Designing a minibinder for 6-carboxy-5,6,7,8-tetrahydropterin synthase

How does a small protein hold on to a surface where charged side chains, histidines and exposed backbone lie among a few nonpolar groups? This site on bacterial 6-carboxy-5,6,7,8-tetrahydropterin synthase poses that problem, since covering a polar group takes away the water around it. All structures and outcomes here are computed, and none has been measured.

The target sequence: MYEIYVAARFEAAHRLVGDFGPATRLHGHTYRLEVLVRGERLDGSGVLFDIGELRGAVDELAAGLHYRNLDDVPGLEGRNTTAEVVADHAWEKLAPGLRGRGLDSLLVRVWESPDVYAAREDAL

The starting minibinder, 66 residues long: MKIRAFALFDKEENEYVVLVTLEDEETGEYEALFYFMSKEDYEATGGDAEKIHEIAKNYEVIKNIR

In silico complex, binder last:
Amino acid sequence: MYEIYVAARFEAAHRLVGDFGPATRLHGHTYRLEVLVRGERLDGSGVLFDIGELRGAVDELAAGLHYRNLDDVPGLEGRNTTAEVVADHAWEKLAPGLRGRGLDSLLVRVWESPDVYAAREDAL
Amino acid sequence: MKIRAFALFDKEENEYVVLVTLEDEETGEYEALFYFMSKEDYEATGGDAEKIHEIAKNYEVIKNIR
Repeated sequence: MYEIYVAARFEAAHRLVGDFGPATRLHGHTYRLEVLVRGERLDGSGVLFDIGELRGAVDELAAGLHYRNLDDVPGLEGRNTTAEVVADHAWEKLAPGLRGRGLDSLLVRVWESPDVYAAREDAL
Repeated sequence: MKIRAFALFDKEENEYVVLVTLEDEETGEYEALFYFMSKEDYEATGGDAEKIHEIAKNYEVIKNIR
């Protein structure tokens, strides 16, 4: 089993609905988006998946969230934008372009602070 | 030093949530600082990142919010 890893940073604002104390006020985070793909086979050049292509997809995803109110982002509107929901959103955005490419799984971690993350991992 | 700023108006609190990012062009060091800034102070800057950074010195950085 081989894997490759790409990370990106974005800053965004949001608020949470419910019994979340201070988080119910509009506020911001520096988010770290970590993306890992795994598979069992390398191609004839020893490549699991083109890192530049994965880098591009992850950077594009992060750019779409950067300097936004997450509560207004297409795909996140009407959802409570917890780190789990943001990870789910990122996973769903990335997965279609990765399916059928010889990869077994996709893991997305979204860090809302340097020491707290939520993640989604599923088969491709 | 590269200074960038981003702000969103919070109509419920009648103030801005402000981000200032600082990047040291020589070392690549990066810092992101969030503030709750009064409407009056933010609007006086006209959105200029350097003016925002200067006024932000009078504010506490937002921390420990989920």

The binder meets the target mainly through three strands and its C-terminal loop. Each variant is made from the running best, which at first is the starting design.

Does F36G leave binding unchanged? No, predicted binding goes down. F36, on the binder's third strand, lies against target R25, whereas glycine keeps no lasting contact. Binder E13 gains a salt bridge to R25, but apparently this cannot make up for the missing side chain, and glycine may also loosen the strand.

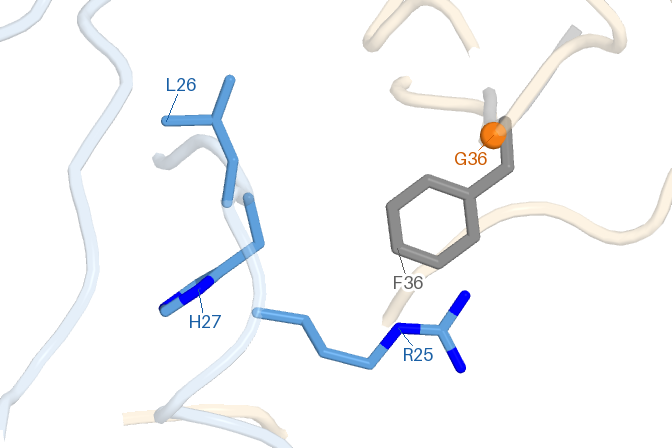
F36G beside target R25, L26 and H27, with the old side chain in gray, the new residue in orange and target residues in blue. Dashes in these pictures mark polar contacts in a single prediction; some don't hold up in repeat predictions, and the text doesn't count them.

Does the variant with F6M and Y30H weaken or strengthen the association? It is predicted to do neither. On the first strand, methionine rests against target Y67 as phenylalanine does. On the third, histidine keeps the tyrosine's hydrogen bond to target E11 and adds one to R9, but loses the packing against E11. Binder V17 also leaves target H27. The gains and losses seem to cancel, and neither edit is kept.

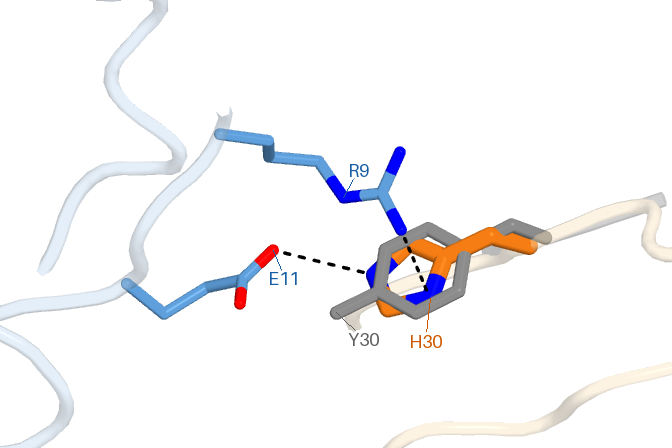
Y30H with target R9 and E11.

Verdict on F34N with F36I? About neutral in the prediction, so the starting design stays. On the third strand, F34 covers target E11, G28 and H29, while asparagine reaches only G28 and hydrogen bonds to its backbone. Isoleucine at 36 loses target R25. Elsewhere, binder R4 gains a salt bridge to target E11 but nears the like-charged R9, and binder Y30 loses its hydrogen bond to E11. New polar contacts may offset lost packing, though the two edits cannot be separated.

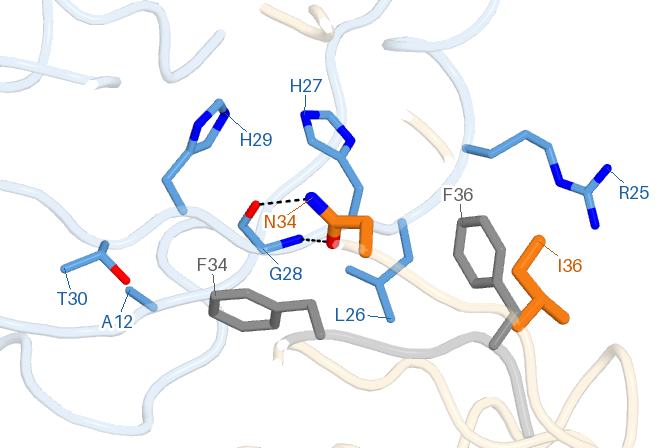
F34N and F36I with target A12 and the stretch from R25 to T30.

Is binding unchanged by R66Q? No, it is expected to fall. The binder's terminal arginine forms a salt bridge with target E84, leans on L16 and makes backbone hydrogen bonds to H14, H27 and H29. Glutamine trades all of this for a hydrogen bond to target E112. Arginine's length and charge probably help seat the end of the chain.

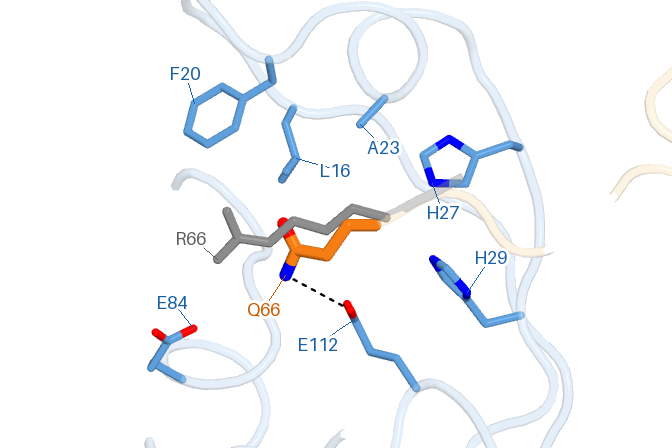
R66Q among target L16, H27, H29, E84 and E112.

Does I65V weaken or strengthen the association? It weakens the modelled association. In the binder's C-terminal loop, both residues touch target P22, A23 and H27, so the contacts alone do not explain the loss. Valine, one carbon smaller, may fill the space less well.

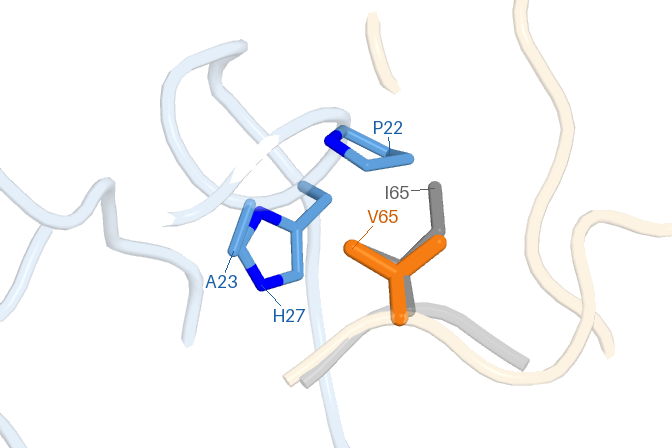
I65V against target P22, A23 and H27.

What is the verdict on D10N with A32Q? Strongly detrimental, by prediction. Position 10, on the first strand, touches target L26 either way. On the third strand, glutamine keeps alanine's contact with target E11 and adds a hydrogen bond, but binder Y30 loses both its hydrogen bond and its packing with E11. The longer side chain may displace a useful neighbor, although D10N could share the blame.

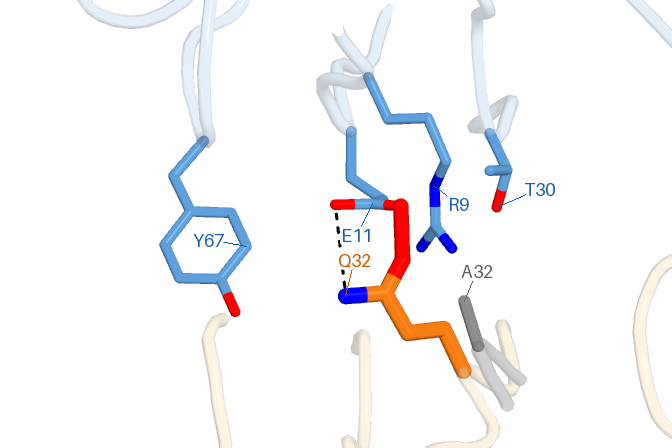
A32Q with target R9, E11, T30 and Y67.

Do D10M and V17F together leave binding unchanged? No, computed binding drops steeply. Methionine at 10 still meets target L26. On the second strand, phenylalanine at 17 extends valine's contacts with target L26 and H27 to A13 and G28. Meanwhile binder I65 loses target A23, and binder R66 loses its backbone hydrogen bond to target H14. The ring may crowd the C-terminal loop, but neither edit is tested alone.

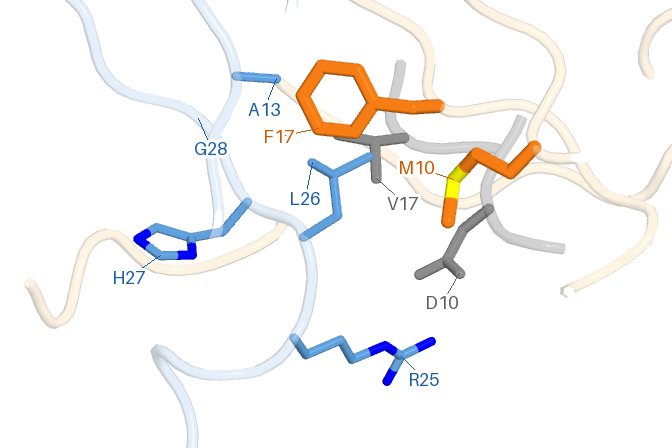
V17F and D10M near target A13, R25, L26, H27 and G28.

Does the E15D variant loosen or tighten the association? Neither, according to the prediction. This second-strand position forms a salt bridge with target R25 before and after, suggesting that the flexible arginine can meet an acid of either length. The running best keeps E15.

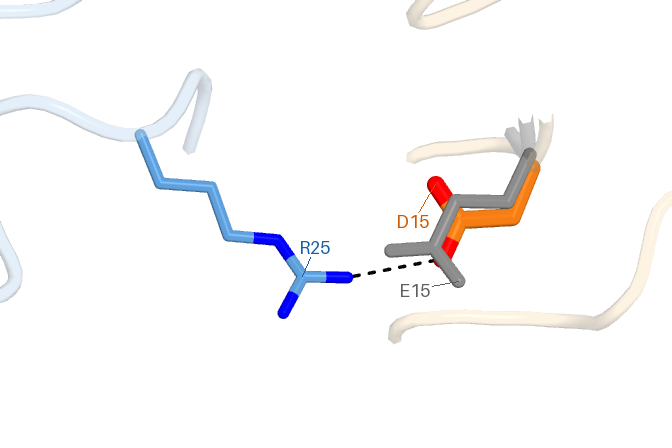
E15D opposite target R25.

Verdict on A32Y? A large predicted loss. Alanine sits against target E11, whereas tyrosine lies against T30. Binder Y30 and F34 both lose their packing with E11, and Y30 loses its hydrogen bond too. This single edit echoes the variant containing A32Q and suggests that bulk at 32 disrupts the arrangement around target E11.

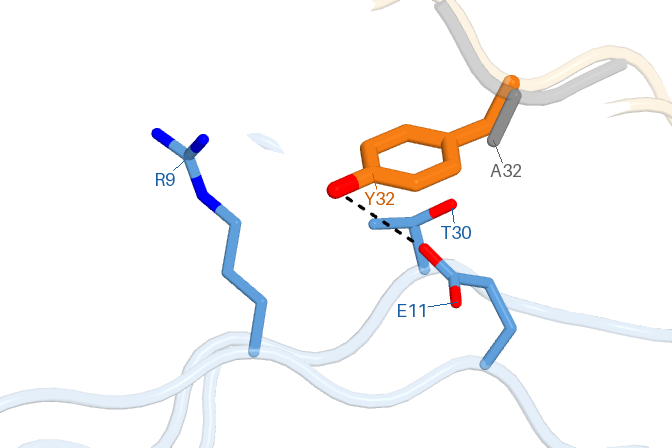
A32Y with target R9, E11 and T30.

Does F6E with E15D leave binding unchanged? Yes, predicted binding is about the same. Glutamate at 6 keeps the contact with target Y67 and adds a hydrogen bond to target H66, while aspartate at 15 holds the salt bridge to target R25. Binder Y30 gains hydrogen bonds to target R9. The new bonds may only repay the cost of shedding water, and the edits are not carried forward.

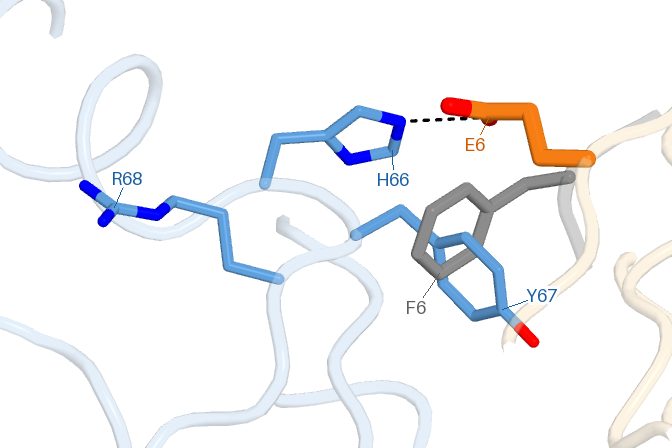
F6E beside target H66, Y67 and R68.

Does the variant with F6L and F34I weaken or strengthen the association? It is predicted to weaken it. Leucine at 6 loses target Y67, and isoleucine at 34 only grazes target G28 and H29, where phenylalanine covers both along with E11. The binder shifts, with its L8 moving from target N69 to L26 and H27. Losing both flat rings may unseat the sheet, though the share of each is unknown.

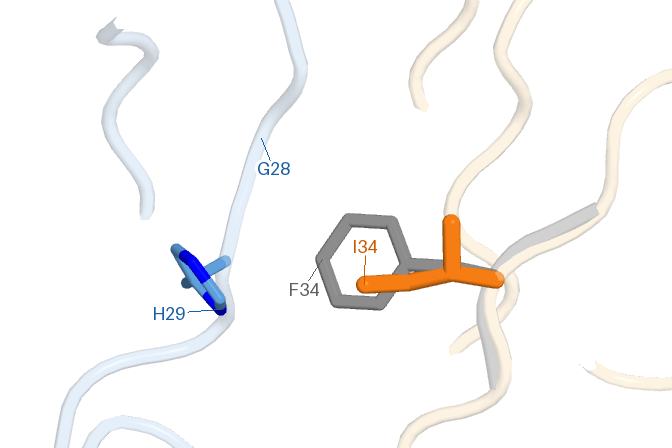
F34I near target G28 and H29, with the old binder laid onto the new pose.

And the verdict on L19V with F36W? Beneficial in the prediction, and this variant becomes the running best. On the second strand, leucine at 19 presses against target E11 and Y67, which valine merely brushes. Tryptophan at 36 keeps the contact with target R25 and adds a hydrogen bond to the backbone of L26. Its ring NH, which phenylalanine lacks, is a plausible source of the gain, but L19V may contribute as well.

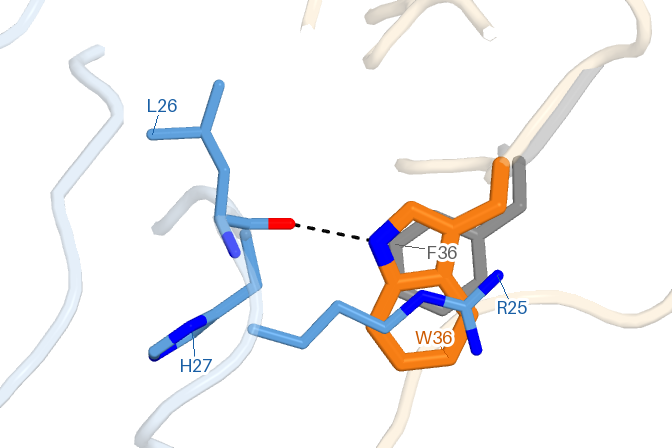
F36W with target R25, L26 and H27.

Does I65M leave binding as it is? Yes, modelled binding holds about level, and isoleucine stays. Methionine meets the same target residues, P22, A23 and H27. Taken with the valine result, this suggests that sufficient nonpolar volume matters more here than branching.

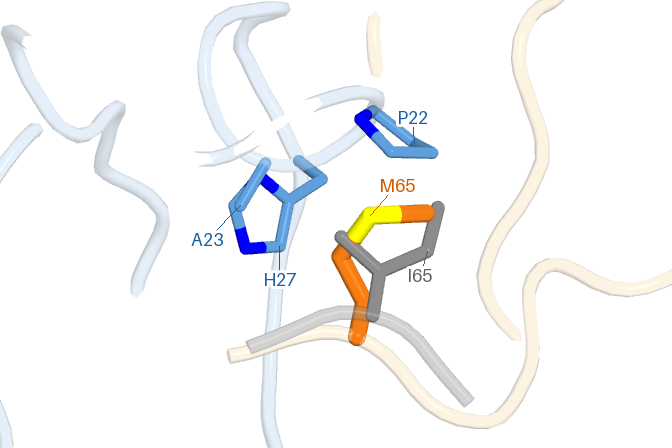
I65M against target P22, A23 and H27.

Is the association weaker or stronger with V17I? It is computed to be neither, so valine is retained. Both side chains rest on target L26 and H27. There seems to be room for an extra carbon, but it reaches no new partner.

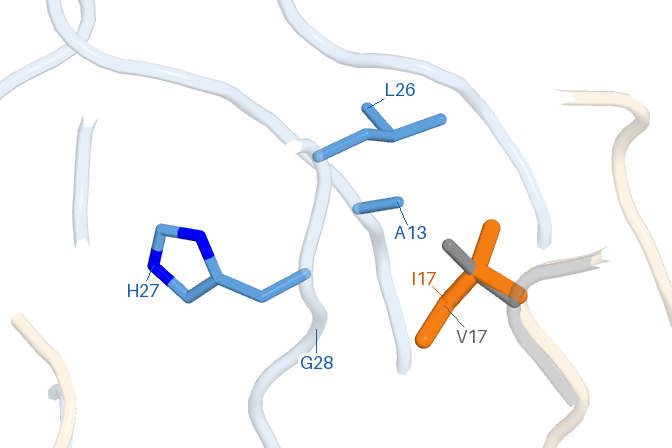
V17I near target A13, L26, H27 and G28.

Verdict on F34W? It is predicted to be beneficial and joins the running best. Tryptophan keeps phenylalanine's contacts with target E11, G28 and H29, spreads onto A12 and A13, and hydrogen bonds to E11 and the backbone of H29. Packing against E11 passes from binder Y30 and A32 to binder V19 and T21. A broad ring with a polar NH likely suits this patch, where glycine and alanines leave the target backbone accessible.

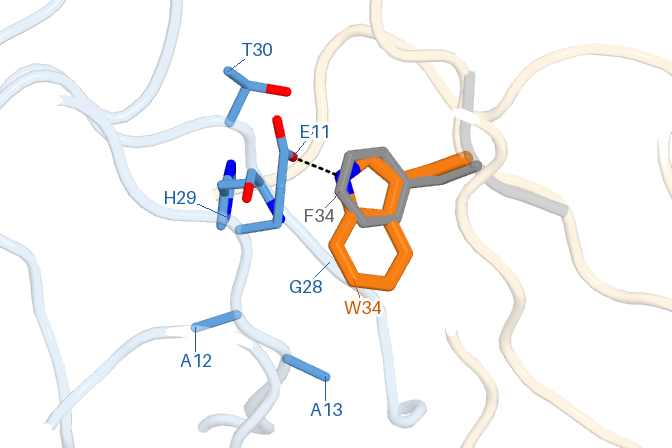
F34W among target E11, A12, A13, G28, H29 and T30.

Does T21S leave binding unchanged? No, predicted binding goes up, and the edit is kept. Threonine on the second strand touches target E11, while serine makes only glancing contact with target Y67. Binder I62 gains a contact with target H27, and binder R66 loses its backbone hydrogen bond to target H29. These changes do not clearly explain the gain, though removing a methyl group may let the sheet settle.

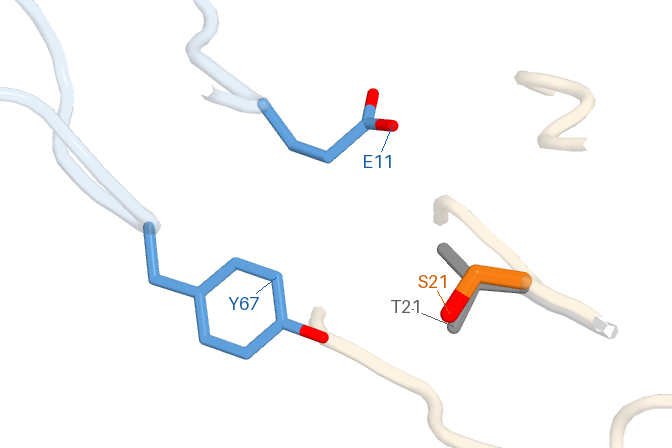
T21S with target E11 and Y67.

Does the variant with W34N and R66Y weaken or strengthen the association? It greatly weakens the predicted association, and the running best stands. Asparagine at 34 touches only target G28, losing tryptophan's hydrogen bonds and wide coverage. Tyrosine at 66 keeps a backbone hydrogen bond to target H27 but gives up H14, L16 and the salt bridge to E84. Binder I62 also leaves target H27. Both edits plausibly cost something, but asparagine at 34 is tolerated in an earlier pair, so the loss cannot simply be assigned to it.

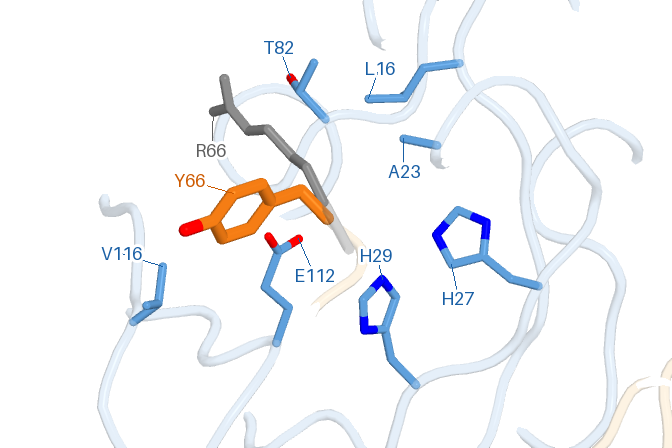
R66Y among target L16, A23, H27, H29, T82 and E112.

The best design overall carries L19V, T21S, F34W and F36W. It is predicted to bind far better than the starting design, and its interface is modelled with confidence.

Its sequence: MKIRAFALFDKEENEYVVVVSLEDEETGEYEALWYWMSKEDYEATGGDAEKIHEIAKNYEVIKNIR

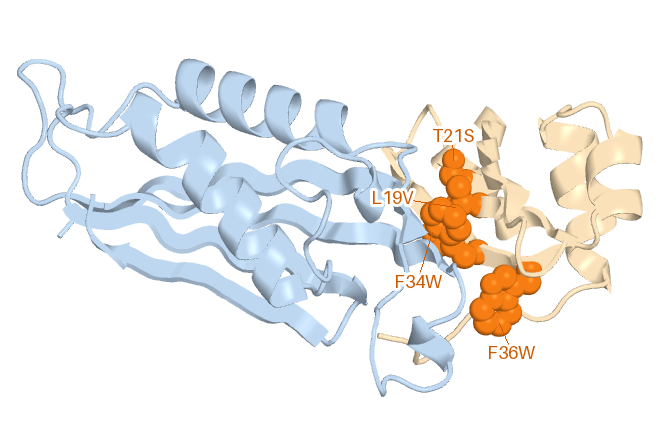
The whole final complex, with the target in pale blue, the binder in pale orange and the side chains that differ from the start as orange spheres.

What does this target want from a binder? The predictions favor tryptophan at binder positions 34 and 36, where broad rings combine packing with hydrogen bonds to the target backbone at H29 and L26. The evidence is most direct for 34, since the tryptophan at 36 arrives together with L19V. In the C-terminal loop, they favor arginine at 66 to pair with target E84, and isoleucine or methionine at 65 to cover target P22, A23 and H27.

Around these anchors, the predictions favor modest side chains: alanine at binder position 32, serine at 21, valine at 19, and valine or isoleucine at 17. Either acid serves at 15 opposite target R25, and binder positions 6 and 30 tolerate some substitutions that keep their target partners. They argue against bulk at 32, glycine at 36, valine at 65, loss of the arginine at 66 and, less certainly, a ring at 17. An added contact is unlikely to help if it pushes neighboring binder residues away from their own partners.